# Mutating a nanobody against a bacterial pyruvate dehydrogenase E2 component

The starting design was a 122-residue nanobody modelled against a sequence from dihydrolipoamide acetyltransferase, the E2 component of bacterial pyruvate dehydrogenase. All structures and binding effects here were computed, and experiments might show otherwise.

Target: MAEELRIPKIGMSATEMTLNEWMVGDGERVEVGDIIYTVETDKTTVEIEAQVAGTIRPTGVEGEVYPVGALVGTIE

Starting design: QVQLQESGGGLVQPGGSLRLSCAASGFSIDDYLMSWVRQAPGEGREWVSAIDIEFGLLYYADSVKGRFTIARDNVKNTLYLLMDSLKSDDTAVYYCARNNNDDVTNLEGAIWGQGTQVTVSS

Predicted complex (target, then binder):
């Protein structure tokens, strides 16, 4: 079963974030703890670690703005 | 007894690097949002970075993005701040803190260490 990658909630006021950069490419294997992508708000950059090992399937586009909870990829 | 103890500060030249450590006791750093905060002479405290280990989220203030890396060693229950490309305006006392809420920059009610001095001068 695929692990969903969703734009995280950051504090109480943020409703959307920019997907900044994928640190790994489509089809690459990731391990727990690898940094897989980053998001930005006005004053904060957040790096996201893989919570599971598997093959990454990015669907979010670098530079695009997404609401909190939007699906941006999977780890299979 | 909950305690945080920072170490690793010192004098370094611009462009240099330091690694700060924060040894935690009385709780697991896995269970809390943990922060680094700095205070320059005559200034208020400035939030720098945080980590939510449970959810794998690493937070950075814009002023340190790309130069600082937050890390941890869960076996040693120790938080780290790896500082590269240091500038004179990074000079401050650096504190480790255990956040008391999920608003990453809101340190109300946090548990604080004693701080470690970082001085960047040419």
């Amino acid at each position: 079963m695929a692990e969903e990658l969703r734009i995280p909630k950051i504090g109480m006021s943020a409703t959307e974030m920019t997907l900044n950069e994928w640190m790994v490419g489509d089809g690459e294997r990731v391990e727990v703890g690898d940094i897989i992508y980053t998001v930005e708000t006005d004053k904060t950059t957040v790096e996201i670690e893989a919570q599971v090992a598997g093959t990454i399937r990015p669907t979010g586009v670098e530079g695009e703005v997404y609401p909190v909870g939007a699906l941006v990829g999977t780890i299979e | 007894q909950v305690q945080l103890q920072e170490s690793g500060g010192g004098l370094v030249q611009p462009g240099g690097s330091l690694r700060l450590s924060c040894a935690a006791s009385g709780f697991s750093i896995d269970d809390y949002l943990m922060s680094w905060v700095r205070q320059a002479p005559g200034e208020g405290r400035e939030w720098v970075s945080a980590i939510d280990i449970e959810f794998g989220l690493l937070y950075y203030a814009d002023s340190v993005k790309g130069r600082f890396t937050i890390a941890r060693d869960n076996v040693k229950n120790t938080l780290y701040l790896l500082m590269d490309s240091l500038k004179s305006d990074d000079t401050a006392v650096y504190y480790c803190a255990r956040n008391n809420n999920d608003d990453v920059t809101n340190l109300e009610g946090a548990i604080w260490g004693q701080g470690t001095q970082v001085t960047v001068s040419s």

Numbered sequentially rather than by an antibody scheme, the binder's Gly56, Leu58, Tyr60 and Asp62 made backbone hydrogen bonds to Glu49, Glu47, Thr45 and Lys43 along a target strand. In CDR2, Leu57 rested on target Pro8 and Val46, and Tyr59 on target Ile10, Thr44 and Val46. The framework's Lys65 and Arg72 formed salt bridges with target Glu40 and Glu49, respectively.

## Round 1: aspartate in place of Asn106

The Asp106 form of the binder was predicted to grip the target about as tightly as the starting design, which was retained. Neither residue at this CDR3 position held a lasting target contact, so the new charge probably had no partner. Elsewhere, binder Glu54 lost its backbone hydrogen bond to target Gln51 at no evident cost.

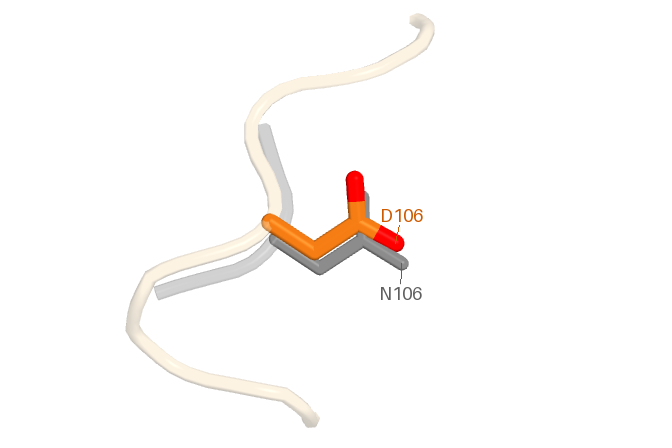
Aspartate in place of Asn106, with the old side chain gray and the new orange; target residues, otherwise blue, are too distant to appear. Only one of the repeated predictions is pictured each time, with dashes for its possible hydrogen bonds; the description keeps to bonds found in a majority of the models.

## Round 2: glycine in place of Glu54, leucine in place of Phe55

This variant was predicted to be affinity-enhancing and became the best design so far. Gly54 gave up the backbone hydrogen bond to target Gln51 and only grazed that residue, as did both Phe55 and Leu55. The contacts did not explain the gain. Removing a negative charge near an acidic target or relaxing the CDR2 turn may have helped, but neither mutation was tried alone.

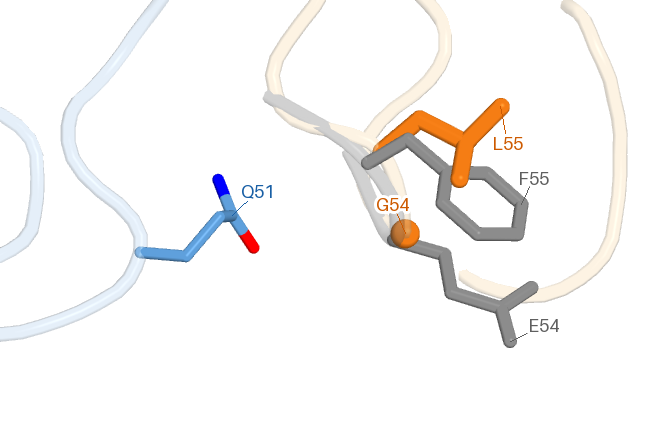
Glycine in place of Glu54 and leucine in place of Phe55, with target Gln51.

## Round 3: asparagine in place of Tyr59

Set against the best design so far, the Asn59 variant was a weaker predicted binder and was dropped. Tyrosine had covered target Ile10 and Val46, whereas the smaller, polar asparagine reached only Val46. Binder Val104 settled against target Ile10, but apparently could not make up for the ring.

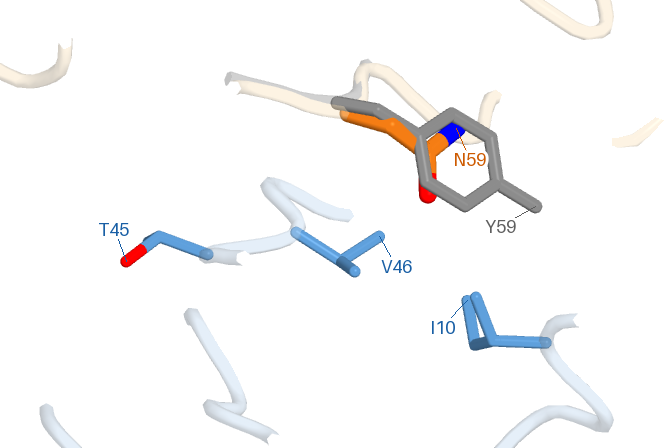
Asparagine in place of Tyr59, with target Ile10, Thr45 and Val46.

## Round 4: valine in place of Leu57, tyrosine in place of Asp103

Carrying these mutations, the binder was modelled to bind far worse, and neither was kept. The shorter valine left target Pro8 and Val46 for Ile48. Tyr103 lay against target Gly11 and Met12, where aspartate had only brushed Gly11. Losing leucine's hydrophobic fit plausibly outweighed the new contacts.

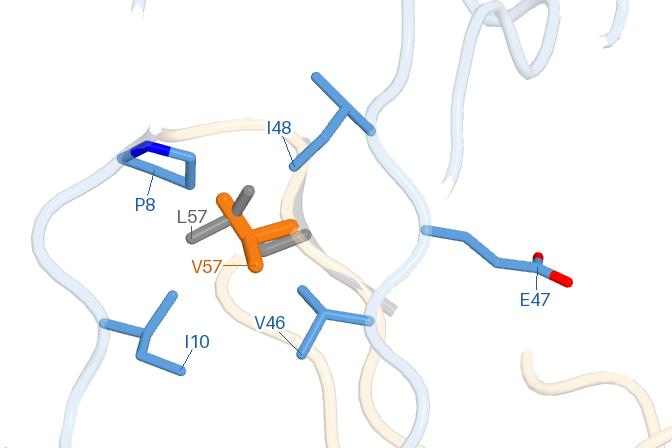
Valine in place of Leu57, with target Pro8, Val46 and Ile48.

## Round 5: histidines in place of Leu57 and Asp103

The double histidine variant was expected to bind far less avidly than the best design so far and was discarded. It could not be placed reliably on the target, leaving its contacts unknown. A polar ring may have suited target Pro8 and Val46 poorly, although the change at binder position 103, formerly near target Gly11, could have contributed.

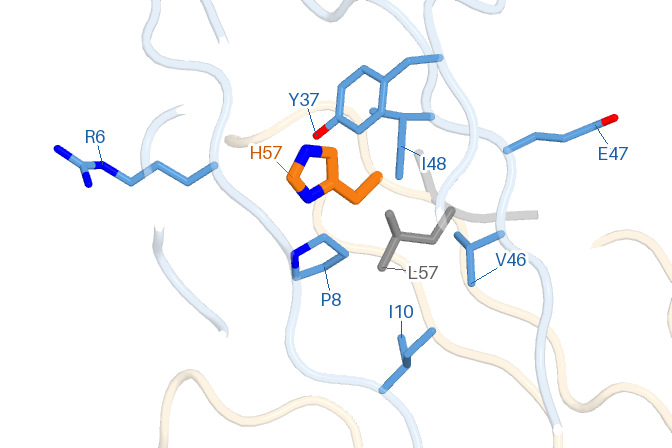
Histidine in place of Leu57, with target Pro8, Ile10 and Val46.

## Round 6: aspartate in place of Thr105

Binding was computed for Asp105, which neither helped nor hurt and was not adopted. Threonine had made no stable contact, and aspartate only skimmed target Lys43. The opposite charges formed no salt bridge.

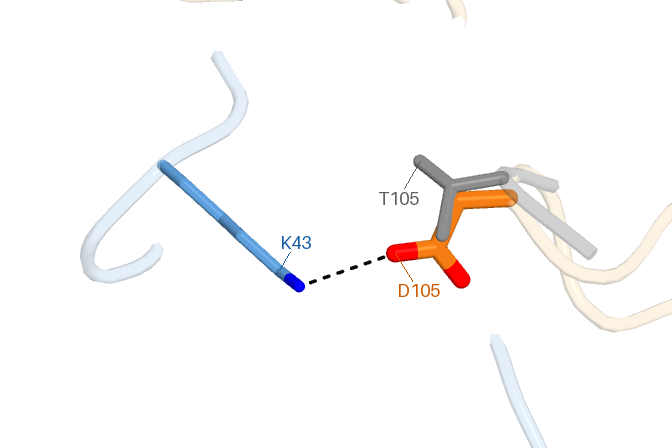
Aspartate in place of Thr105, with target Lys43.

## Round 7: glutamine in place of Gly56, phenylalanine in place of Leu58

This form was predicted to grip the target far less tightly and was rejected. The original residues had paired their backbones with target Glu49 and Glu47, but the variant found no dependable binding arrangement. Added bulk at either position may have disturbed the strand pairing.

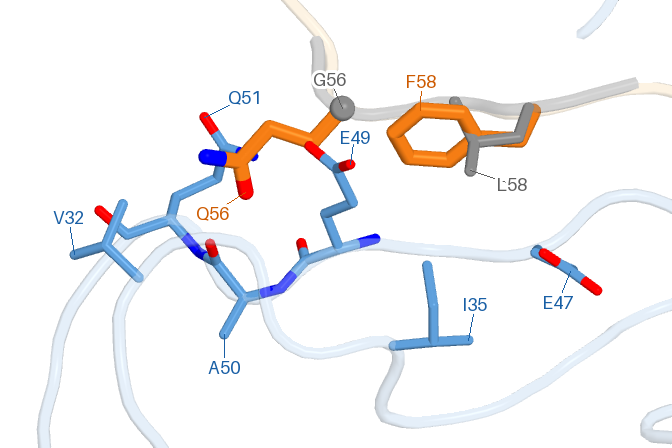
Glutamine in place of Gly56 and phenylalanine in place of Leu58, overlaid on the earlier design's pose, with target Ile35, Glu47 and Glu49.

## Round 8: asparagine in place of Leu58, valine in place of Asp102

The pair was predicted to be strongly affinity-lowering and was set aside. Asn58 kept the backbone bond to target Glu47 and added hydrogen bonds to Glu47 and Glu49. Val102 leaned on target Met12, where aspartate had grazed Ile10 and Gly11. These gains did not explain the loss, though hydrogen bonds to exposed glutamates often bring little because they must displace water.

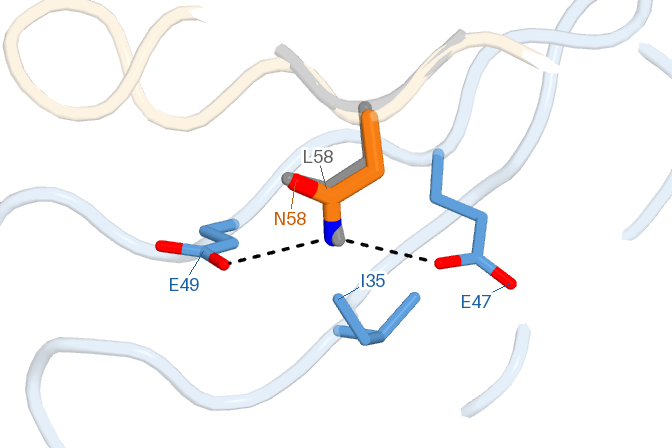
Asparagine in place of Leu58, with target Ile35, Glu47 and Glu49.

## Round 9: lysine in place of Gly56

Compared with the best design so far, the Lys56 variant was modelled as a weaker binder, so glycine stayed. Lysine preserved the backbone bond to target Glu49 and added packing against Glu49 and Gln51. Glycine may have allowed a backbone shape that residues with side chains adopt less easily.

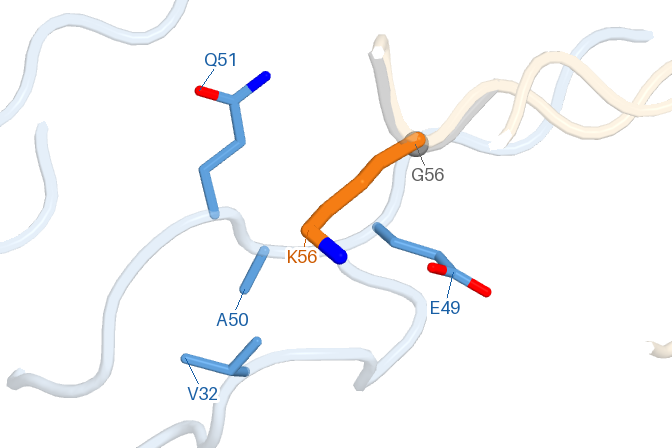
Lysine in place of Gly56, with target Glu49 and Gln51.

## Round 10: tryptophan in place of Leu57, tyrosine in place of Asp102

With both aromatics, the binder was predicted to bind worse, and neither went forward. Trp57 held target Pro8 but lost Val46, while Tyr102, like aspartate, scarcely reached target Ile10 and Gly11. Binder Tyr59 gained a hydrogen bond to the target's Lys9 backbone, and binder Val104 met target Ile10. A poorer fit at position 57 may have outweighed both additions.

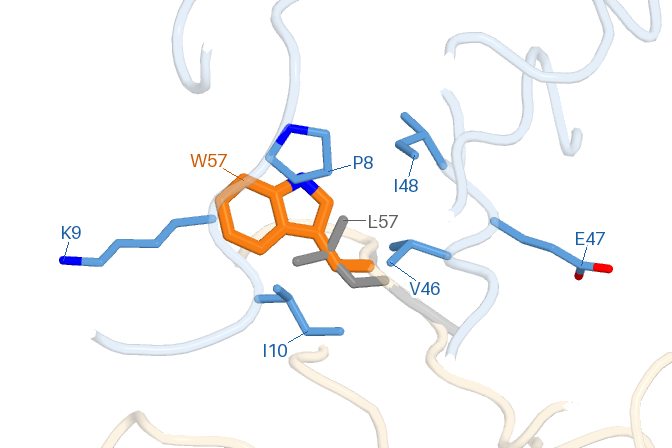
Tryptophan in place of Leu57, with target Pro8, Lys9, Ile10 and Val46.

## Round 11: proline in place of Val104

The Pro104 variant was expected to bind more avidly and became the best design so far. Valine had lacked a consistent contact, and proline touched target Ile10 only lightly. With so little new contact, the benefit may have come from proline's ring restraining CDR3 in a suitable shape.

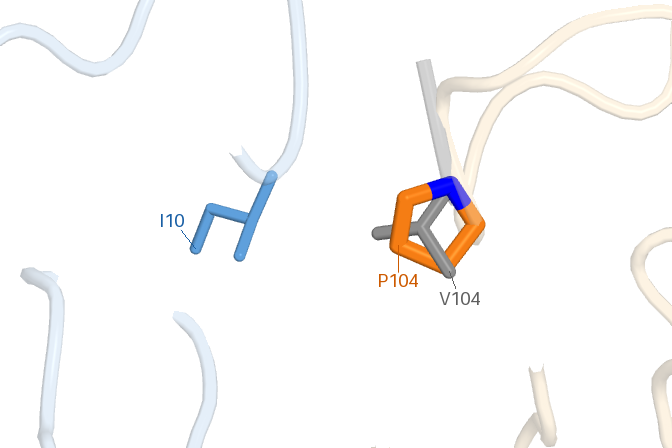
Proline in place of Val104, with target Ile10.

## Round 12: alanine in place of Asn100

When binding was computed, Ala100 made no real difference, and asparagine remained. Neither residue engaged the target steadily, suggesting that the interface did not need this CDR3 amide.

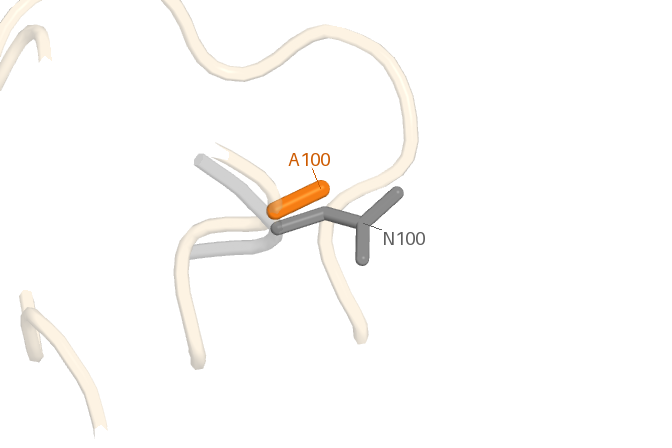
Alanine in place of Asn100, with no target residue near enough to draw.

## Round 13: threonine in place of Asp30

The Thr30 form was predicted to hold the target about as tightly as the best design so far and was not kept. This CDR1 position lacked stable target contacts before and after, so its charge probably mattered little.

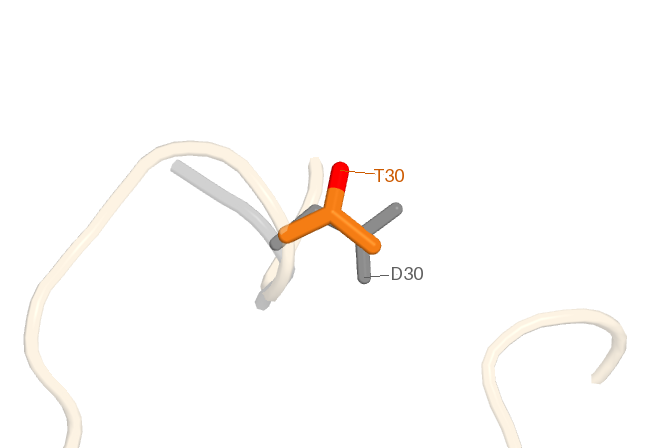
Threonine in place of Asp30, with no target residue in range.

## Round 14: isoleucine in place of Leu55, aspartate in place of Asn106

This variant was modelled as affinity-lowering and was dropped. Ile55 brushed target Gln51 as leucine had, and position 106 still had no regular partner, so the contacts offered no explanation. Asp106 had been neutral in the starting design, which pointed tentatively to isoleucine, whose branch near the backbone might have strained the turn.

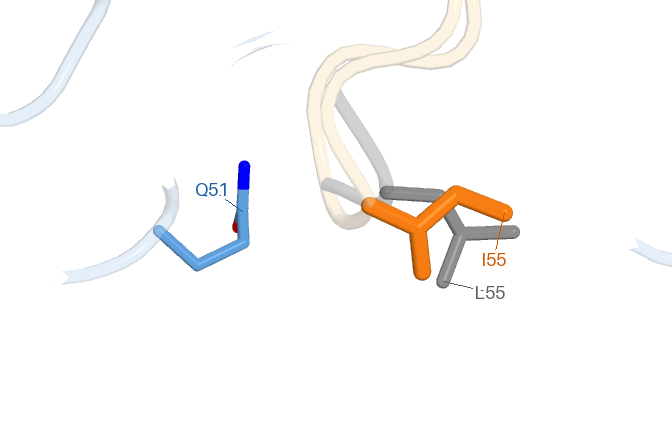
Isoleucine in place of Leu55, with target Gln51.

## Round 15: tryptophan in place of Leu57

Against the best design so far, the Trp57 variant was a far weaker predicted binder, and leucine stayed. Tryptophan retained target Pro8 and Val46 and also reached Ile48. This time the loss belonged to one mutation, suggesting that the large ring fitted the site poorly despite touching more of it.

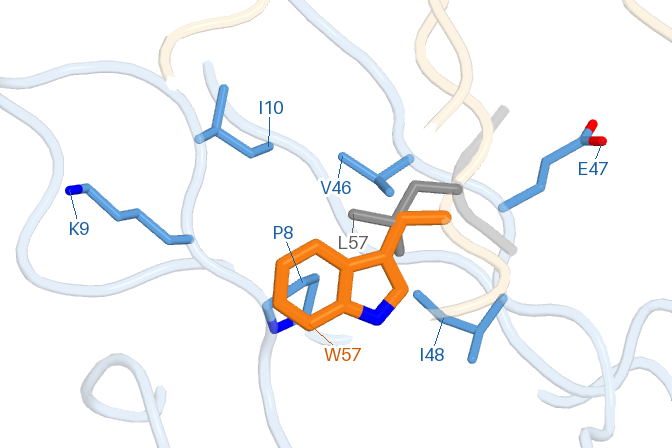
Tryptophan in place of Leu57, with target Pro8, Val46 and Ile48.

## Round 16: leucine in place of Asp52, isoleucine in place of Leu55

Carrying this pair, the binder was predicted to bind worse, and both were discarded. Position 52 made no sustained target contact with either side chain, while position 55 went from grazing target Gln51 to forming a backbone hydrogen bond with it. Isoleucine again accompanied a loss, but removing Asp52 could also have unsettled CDR2.

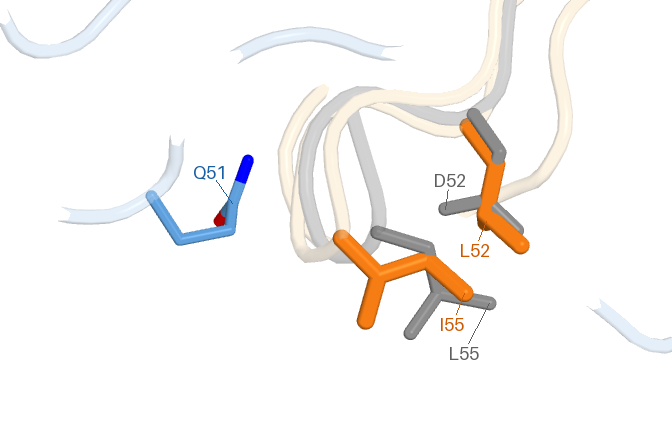
Leucine in place of Asp52 and isoleucine in place of Leu55, with target Gln51.

## Round 17: threonines in place of Asp30 and Ala110

This variant was expected to bind about as well as the best design so far, which was left unchanged. Neither position held on to the target before or after, consistent with both lying outside the interface.

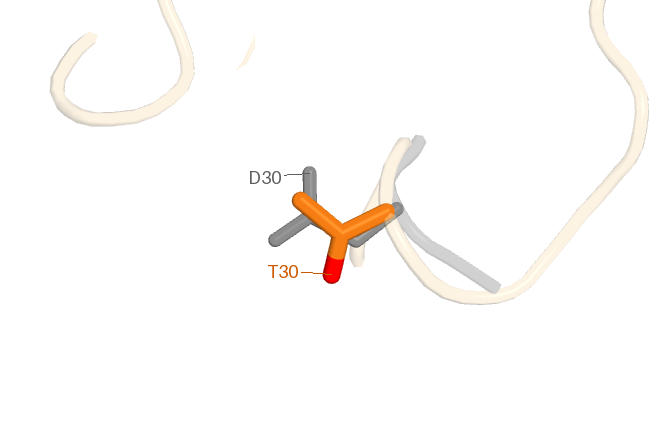
Threonine in place of Asp30, with no target residue close enough to show.

## Round 18: arginine in place of Gly56, tryptophan in place of Leu58

This pair greatly hurt computed binding and was rejected. Gly56 and Leu58 had bonded to the backbone of target Glu49 and Glu47, with leucine also resting against Glu49. The variant gave no trustworthy placement. As in round 7, larger side chains may have obstructed the pairing, even though arginine's charge complemented the glutamates.

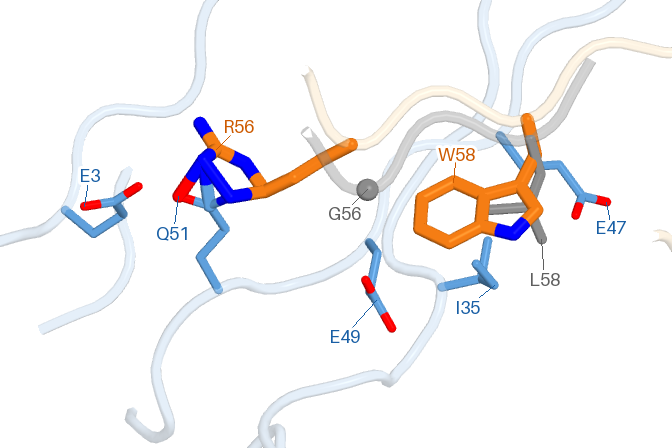
Arginine in place of Gly56 and tryptophan in place of Leu58, with target Ile35, Glu47 and Glu49.

## The final design and what the predictions favored

The best design overall carried glycine in place of Glu54, leucine in place of Phe55 and proline in place of Val104. It was predicted to bind far better than the start, with a confidently modelled interface.

Final design: QVQLQESGGGLVQPGGSLRLSCAASGFSIDDYLMSWVRQAPGEGREWVSAIDIGLGLLYYADSVKGRFTIARDNVKNTLYLLMDSLKSDDTAVYYCARNNNDDPTNLEGAIWGQGTQVTVSS

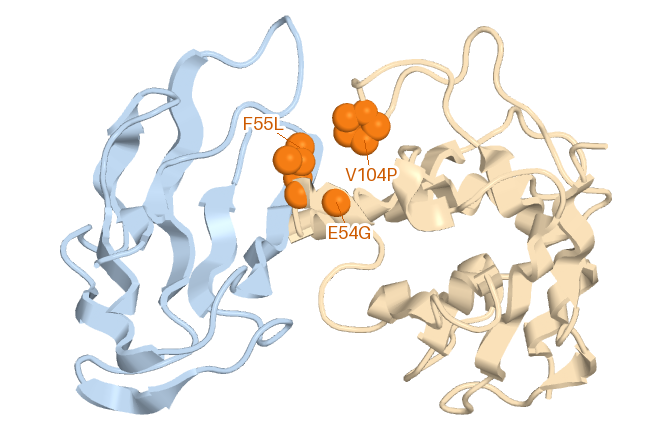
The final complex, with the target pale blue, the binder pale orange and side chains that differ from the start as orange spheres.

The predictions favored a binder whose Gly56, Leu58 and Tyr60 paired backbones with target Glu49, Glu47 and Thr45. They preferred a medium-sized aliphatic leucine at binder position 57, against target Pro8 and Val46, and an aromatic tyrosine at 59, across target Ile10 and Val46. In the framework, Trp47 rested on target Thr44, and the positive Lys65 and Arg72 met target Glu40 and Glu49, although these positions were never varied.

Every variant altering binder positions 56 to 59 lowered predicted binding, even when it added contacts. The results argued against side chains at 56, bulky or polar replacements at 57 and 58, shortening 57 or 59 and, less certainly, isoleucine at 55. Mutations confined to positions without target contacts changed little. The predicted gains came at the rim of the interface, from smaller, uncharged residues in the CDR2 turn and a proline in CDR3.